# Substitutions in a nanobody modelled against the endoribonuclease HigB

The target was the endoribonuclease HigB from Pseudomonadota: MAAAGGAQSPVNIAIRIAFMYTIRMIKSFRHKGLERFFLTGSKAGITAAHAEKLQIRLTALHAATGPGDMNAAAWKLHPLTGQTPKKQDVEGHWSIWVTGNWRLTFFFEGTDAVLVDYQDYH

The starting binder was a nanobody of 115 residues: QVQLVESGGGLVQAGGSLRLSCAASGFTSSDPFSAWYRQAPGKEREWVAAIFNRTGSTKYADSVKGRFTISRDNAKNTVYLQMNSLKPEDTAVYYCYVASSGDYWGQGTQVTVSA

Folding the sequences together gives this model.
């Protein structure tokens, strides 16, 4: 019998739907190297010296349900408007400070962080 | 000057419990984010649990969900990690982290879980 794979059973479908509703508060990244670092721990696509601070801030962002959760004094949370100096649209995005002129930026769709990016804002 | 001091680590048999404390001094304002991390020998430091002070909202790594509870006593400026149903895989140095005027880390407390 070439019977159904596990993905077709009613129980498997219900488990996958429940998993979808409970996973990930960061849904997307603009920065590929940062995404690889978040998902795998690889430092190849980021400045390695920033890794500890990025890990902490990404962990918080992963756990956050809105921009107010990112309002630690050390992180200098503030809203962005218009465009960056590199003409990237950031209307409605938020910024936190990491080190030097480097900023971690993100947008909240409901409780999910999306379009997470990491840039030098000098 | 801000200092964080962890306590409550030790040796415990699998299935046992420990409660870690992280007492903060030198703070002059509320801290919106506190967390526990751990580092096992030969491994990178990994996140365990986080708490957001204003909402009381908590989040846990999948490996500890249902067994560990993070909490905070704002009057004592102390963050706790209650660890139940401990497993040998939980053996690590546990560090508390607090975001305040800077990024602050404790010195770590050793937790060893024997089979």
């Amino acid at each position: 019998m070439a019977a159904a794979g596990g993905a077709q059973s009613p129980v498997n479908i219900a488990i996958r739907i429940a998993f979808m509703y409970t996973i990930r508060m960061i849904k997307s990244f603009r920065h590929k190297g940062l995404e690889r670092f978040f998902l795998t721990g690889s430092k190849a696509g980021i400045t390695a010296a920033h890794a500890e601070k990025l890990q902490i801030r990404l962990t918080a962002l992963h756990a956050a349900t809105g921009p107010g959760d990112m309002n630690a004094a050390a992180w200098k949370l503030h809203p962005l408007t218009g465009q960056t100096p590199k003409k990237q649209d950031v209307e409605g995005h938020w910024s936190i400070w990491v080190t030097g002129n480097w900023r971690l930026t993100f947008f909240f769709e409901g409780t999910d962080a999306v379009l997470v990016d990491y840039q030098d804002y000098h | 000057q801000v200092q964080l001091v962890e306590s409550g680590g030790g040796l415990v048999q699998a299935g046992g419990s420990l409660r870690l404390s992280c007492a903060a001094s030198g703070f002059t304002s509320s801290d919106p984010f506190s967390a526990w991390y751990r580092q096992a020998p030969g491994k990178e430091r990994e996140w365990v649990a986080a708490i957001f002070n204003r909402t009381g909202s908590t989040k846990y790594a999948d490996s500890v969900k249902g067994r560990f509870t993070i909490s905070r006593d704002n009057a004592k400026n102390t963050v706790y990690l209650q660890m139940n149903s401990l497993k040998p895989e939980d053996t690590a140095v546990y560090y508390c982290y607090v975001a305040s005027s800077g990024d602050y880390w404790g010195q770590g407390t050793q937790v060893t879980v024997s089979a």

Numbering runs sequentially along each chain and follows no antibody scheme. All structures and effects on binding came from a predictive model, and none was measured.

The nanobody lay across a largely helical surface. Its Phe33, Tyr97 and Ala99 gathered around target Trp75, while framework Trp47 and Trp105 rested on target Thr59 and Ile56. In CDR2, Phe52 covered target Ala63, Ala64 and Asp69. In CDR3, Ser100 paired backbone to backbone with target Ala74, and Asp103 formed a salt bridge with target Arg57.

## Round 1: p.Phe52Ser

The substitution p.Phe52Ser tightened the predicted hold on the target and was carried forward. Serine gave up the ring's packing but hydrogen-bonded to target Asp69, and binder Pro32 and Phe33 gained contacts with target Asp69 and Thr59, respectively. A small hydroxyl probably suited the carboxylate better than a ring did.

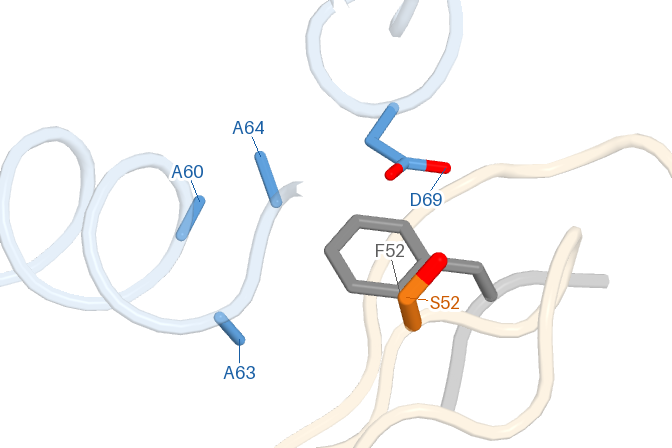
Binder p.Phe52Ser near target Ala63, Ala64 and Asp69, with the old side chain gray, the new one orange and target residues blue. These views use one predicted model apiece and draw its polar contacts as dashes; only those that persist from model to model count as bonds in the text.

## Round 2: p.Ser100Tyr

According to the prediction, p.Ser100Tyr bound worse than the best design so far. Both residues made the same backbone hydrogen bonds with target Ala73 and Ala74. The ring added no contact, and the contacts left the loss unexplained.

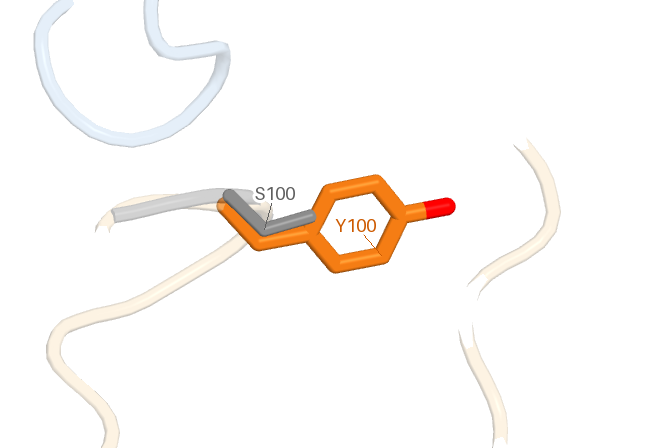
Binder p.Ser100Tyr, with no target residue near enough to be drawn.

## Round 3: p.Phe33Tyr, p.Ser52Thr, p.Ser57Asn and p.Asp103Phe

For predicted binding, these substitutions together were very harmful, and the variant could not be placed reliably. Binder Phe33 had lain against target Thr59, Ala60 and Trp75, and the two serines had hydrogen-bonded to target Asp69 and the Ala63 backbone. Binder Asp103 had only grazed target Arg57 and Trp75 in that design. Larger side chains may have crowded the interface, but none could be singled out.

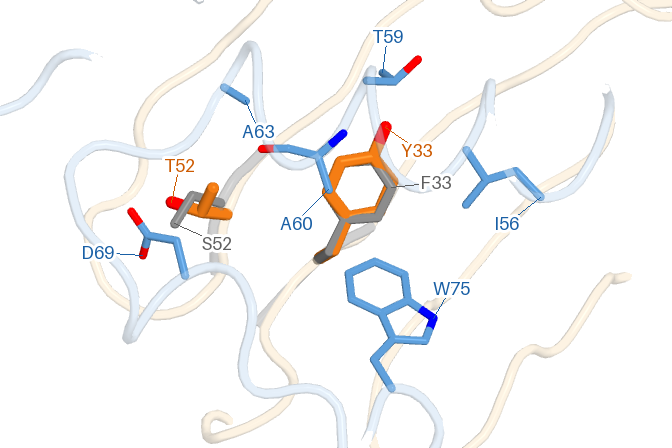
Binder p.Phe33Tyr and p.Ser52Thr, laid onto the earlier pose, near target Thr59, Ala60, Asp69 and Trp75.

## Round 4: p.Pro32Val, p.Ser52Met and p.Thr55Ser

The model indicated that this combination strengthened the interface, and all three substitutions were kept. In CDR1, Val32 retained proline's contacts with target Asn71 and Ala72, though not Asp69. Binder Met52 packed against target Ala63, Ala64 and Asp69 but lost the hydrogen bond to Asp69. Binder Ser55 now supplied one, where threonine had hardly reached the target. The loop may thus have gained packing while still satisfying the carboxylate.

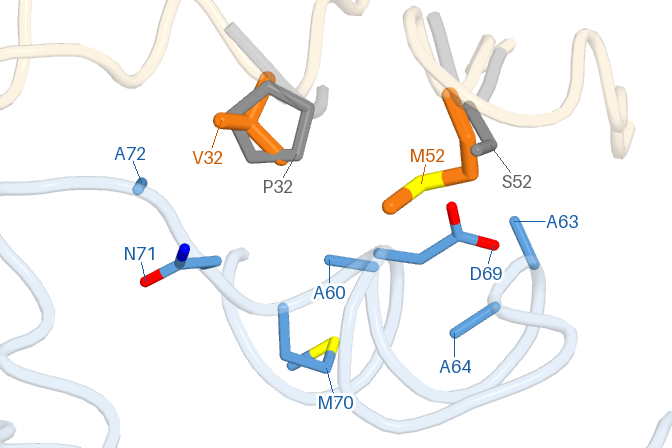
Binder p.Pro32Val and p.Ser52Met near target Ala63, Ala64, Asp69, Asn71 and Ala72.

## Round 5: p.Arg54Phe, p.Ser55Tyr, p.Lys59Arg and p.Tyr97Ser

This set was expected to weaken binding and was not kept. Binder Tyr55 lost the hydrogen bond to target Asp69, while Phe54 and Ser97 gave up packing on target Gly68 and Ile56, respectively. Binder Arg59 gained hydrogen bonds to the backbone of target Arg24 and His62, but brought its positive charge close to that of Arg24. Lost contacts and repulsion plausibly outweighed the gains.

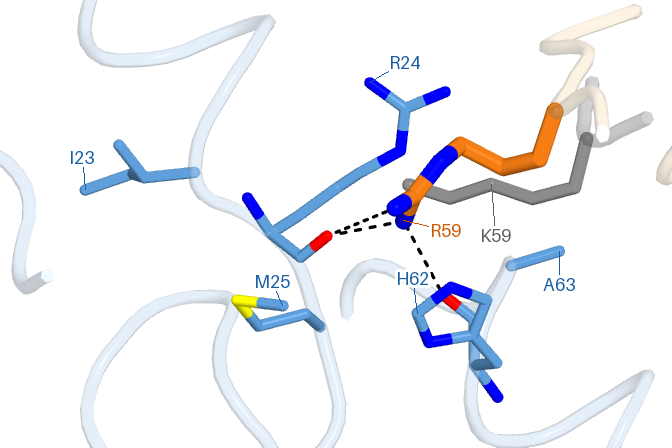
Binder p.Lys59Arg near target Arg24, His62 and Ala63.

## Round 6: p.Ser55Pro, p.Lys59Pro and p.Gly102Ser

This variant was dropped, with poorer predicted binding. Proline cannot donate a hydrogen bond, and binder Pro55 lost the link to target Asp69. Binder Pro59 reached target Ala63 but no longer His62, while Ser102 remained as peripheral as glycine. A new salt bridge from framework Arg45 to target Glu52 apparently did not compensate.

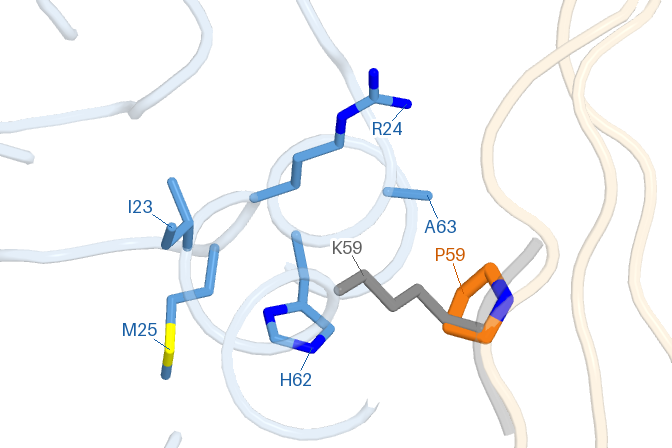
Binder p.Lys59Pro near target Arg24, His62 and Ala63.

## Round 7: p.Arg54Ile, p.Gly102Arg and p.Asp103Asn

Together these substitutions loosened the modelled hold and were set aside. Binder Asn103 kept aspartate's hydrogen bond to target Trp75 but, being neutral, lost the salt bridge to Arg57. That loss was a plausible cause, although binder Ile54 also drew back from target Gly68. Binder Arg102 only brushed target Ala74, and the bridge from framework Arg45 to target Glu52 again appeared without rescuing the variant.

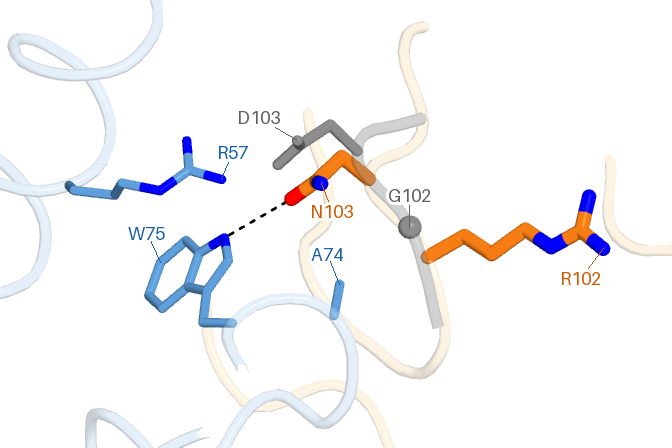
Binder p.Asp103Asn and p.Gly102Arg near target Arg57, Ala74 and Trp75.

## Round 8: p.Ser29Glu, p.Met52Ser, p.Asn53Leu and p.Asp103Glu

By the prediction, this variant bound better, and it became the best design so far. Binder Ser52 traded some of methionine's packing for a hydrogen bond to the backbone of target Ala63, while still touching Asp69. Binder Glu103 kept the bridge to target Arg57 but lost the hydrogen bond to Trp75. Nearby, binder Tyr97 gained contact with Trp75, and Lys59 bonded to the target's His62 backbone. Binder positions 29 and 53 made no lasting contact before or after. The gain could be assigned only to the whole set.

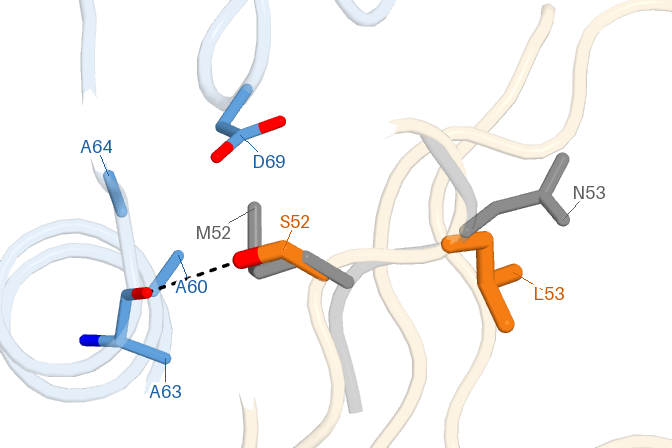
Binder p.Met52Ser and p.Asn53Leu near target Ala60, Ala63, Ala64 and Asp69.

## Round 9: p.Val32Pro, p.Ser52Phe and p.Ser57Gly

These substitutions were detrimental to computed binding and were discarded. Binder Phe52 touched more of the target than serine had, but both it and Gly57 gave up hydrogen bonds to the backbone of target Ala63. Binder Pro32 lost valine's contact with target Asp69, and Phe33 left target Thr59. As in round 1, broader packing by this ring seemed a poor exchange for hydrogen bonding.

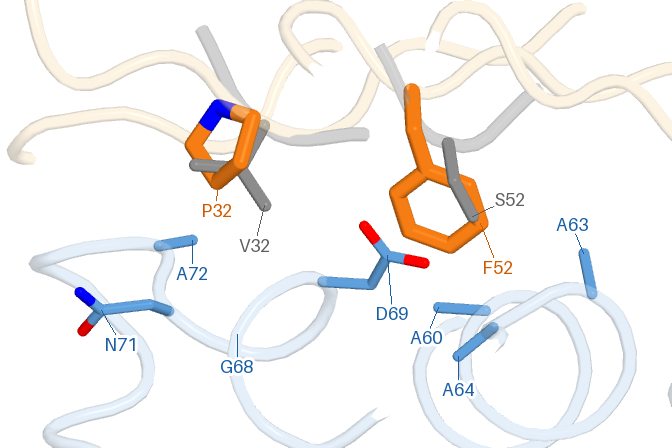
Binder p.Ser52Phe and p.Val32Pro near target Ala63, Asp69, Asn71 and Ala72.

## Round 10: p.Ser101Asp

In the model, p.Ser101Asp left the interface about as strong as before, and serine was retained. Either residue merely skimmed target Ala73 and Ala74, so the added charge presumably had little to act on.

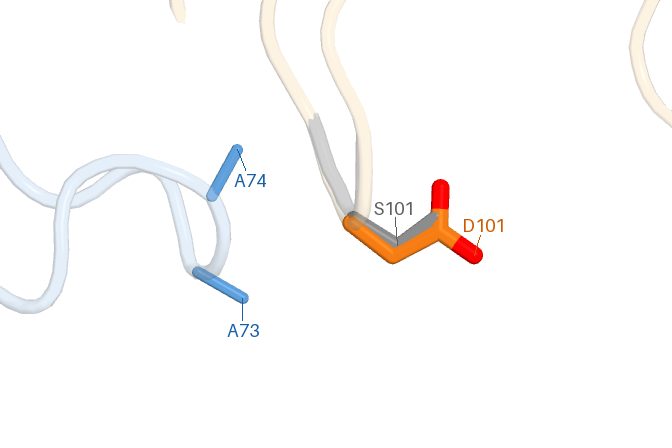
Binder p.Ser101Asp near target Ala73 and Ala74.

## Round 11: p.Arg54Lys, p.Ser100Leu and p.Ser101Gly

The expectation for this trio was much weaker binding, and it was rejected. Binder Lys54 settled against target Gly68, Leu100 kept the backbone bonds to target Ala73 and Ala74, and Gly101 stayed marginal. The contacts did not account for the loss, although it echoed the larger side chain at position 100 in round 2.

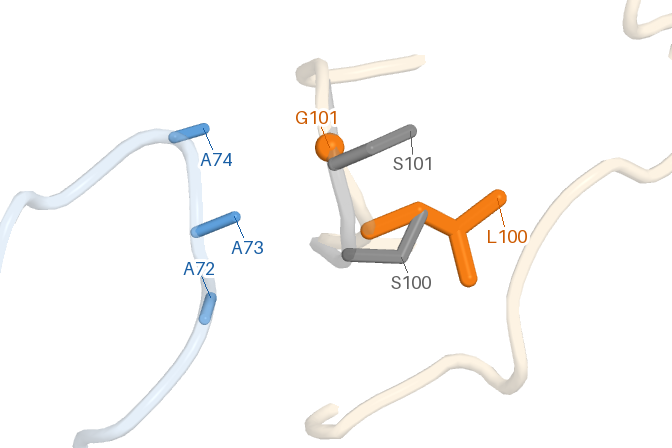
Binder p.Ser100Leu and p.Ser101Gly near target Ala72, Ala73 and Ala74.

## Round 12: p.Ser52Trp

The p.Ser52Trp variant was dropped, as it was predicted to bind far worse. Tryptophan hydrogen-bonded to the backbone of target Asp69 in place of Ala63. Meanwhile binder Val32 lost target Asp69 and Asn71, and binder Phe33 lost target Thr59. The rigid indole probably pushed neighboring CDR1 out of position.

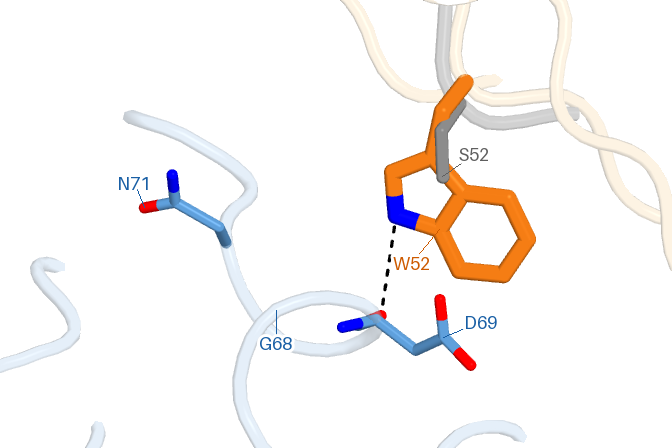
Binder p.Ser52Trp near target Gly68, Asp69 and Asn71, with the old binder laid onto the new pose.

## Round 13: p.Asp31Pro

With p.Asp31Pro, the predicted hold stayed essentially as it was, and the substitution was not adopted. Neither residue at this CDR1 position engaged the target consistently, which probably explained the tolerance.

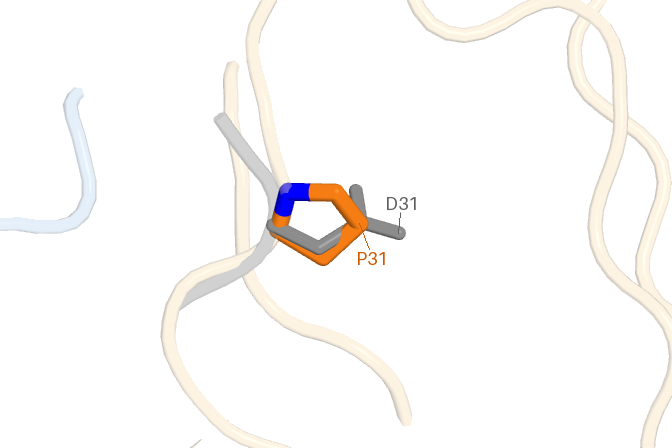
Binder p.Asp31Pro, with no target residue within drawing range.

## Round 14: p.Ser57Met, p.Lys59Gln, p.Ala99Leu and p.Gly102Trp

The prediction placed this variant far below the best design so far. Binder Met57 and Gln59 lost the hydrogen bonds to the backbone of target Ala63, Arg24 and His62, although Gln59 found one at target Thr59. Binder Leu99 and Trp102 added packing along target Ala72 to Ala74, but Val32 lost target Asn71 and Ala72, and Phe33 lost target Trp75. The added bulk seemed to displace established contacts.

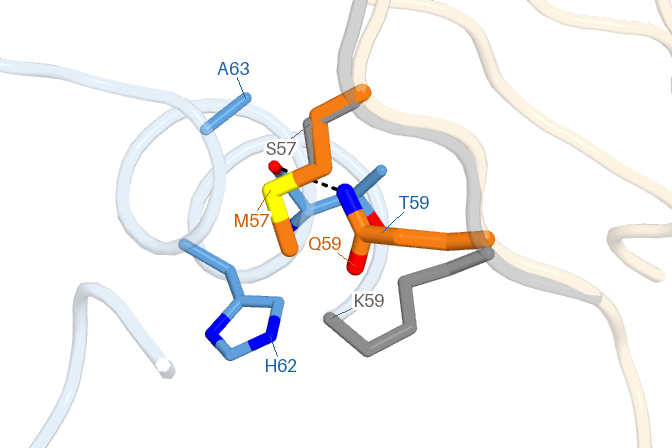
Binder p.Lys59Gln and p.Ser57Met near target Thr59, His62 and Ala63, with the old binder laid onto the new pose.

## Round 15: p.Tyr97Ser, p.Ser100Ile and p.Glu103Leu

For modelled binding, this combination was severely damaging, and no dependable pose emerged. It removed the binder ring that had rested on target Ile56 and Trp75, and the charge that had paired with target Arg57. It also enlarged the residue whose backbone had bonded to target Ala73 and Ala74. Any of these changes could have contributed.

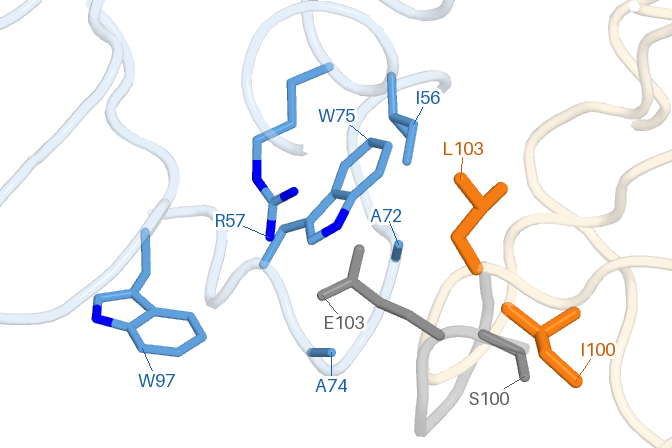
Binder p.Ser100Ile and p.Glu103Leu near target Ile56, Arg57, Ala74 and Trp75.

## Round 16: p.Lys59Gln, p.Tyr97Ile, p.Ser101Met and p.Glu103His

The model showed a much weaker interface for this set, which was not kept. Binder Gln59 lost lysine's hydrogen bonds to the target backbone, Ile97 reached target Ile56 but not Trp75, and His103 exchanged the bridge to target Arg57 for packing on Ile56. Binder Met101 remained peripheral. Several anchors were lost at once, probably too many for new contacts to offset.

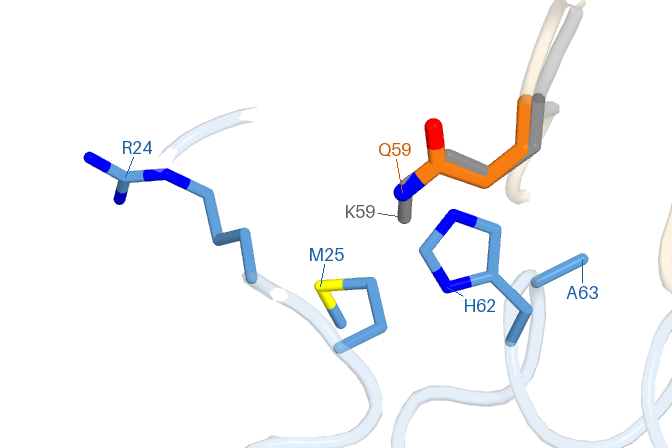
Binder p.Lys59Gln near target Arg24, His62 and Ala63.

## What the predictions favor against HigB

The best design overall came from round 8 and was predicted to bind far better than the start. It carried p.Ser29Glu, p.Pro32Val, p.Phe52Ser, p.Asn53Leu, p.Thr55Ser and p.Asp103Glu.

Its sequence was: QVQLVESGGGLVQAGGSLRLSCAASGFTESDVFSAWYRQAPGKEREWVAAISLRSGSTKYADSVKGRFTISRDNAKNTVYLQMNSLKPEDTAVYYCYVASSGEYWGQGTQVTVSA

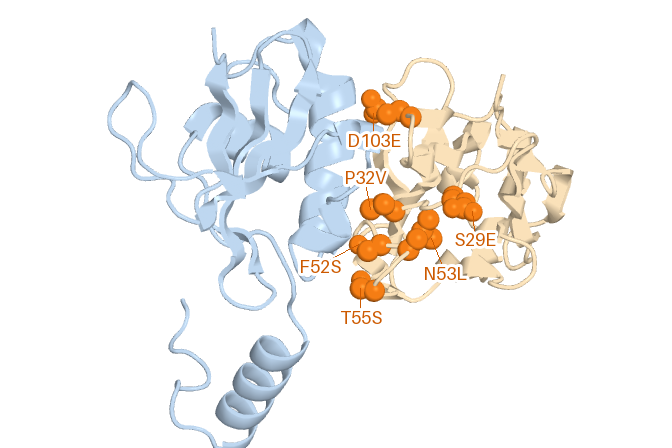
The final complex, with the target pale blue, the binder pale orange and side chains that differ from the start as orange spheres.

The predictions favored an aromatic core, with binder Phe33, Trp47, Tyr97 and Trp105 covering target Ile56, Thr59, Ala60 and Trp75. Beside it, small Ala99 met target Trp75, and Val32 rested on target Asp69, Asn71 and Ala72. In CDR2 they favored serines at 52, 55 and 57, bonding to target Asp69 and the Ala63 backbone, and Lys59, bonding to the Arg24 and His62 backbone. Flexible methionine was also accommodated at 52. In CDR3 they favored serine at 100 and an acidic residue at 103, facing target Arg57.

The clearest things to avoid, each tested alone, were rings at binder position 52 and tyrosine at 100. Variants that replaced Tyr97 or Lys59, or removed the charge at 103, also fared worse in the predictions, though always in combination with other substitutions. Binder positions 31 and 101 each tolerated a single substitution with no predicted gain.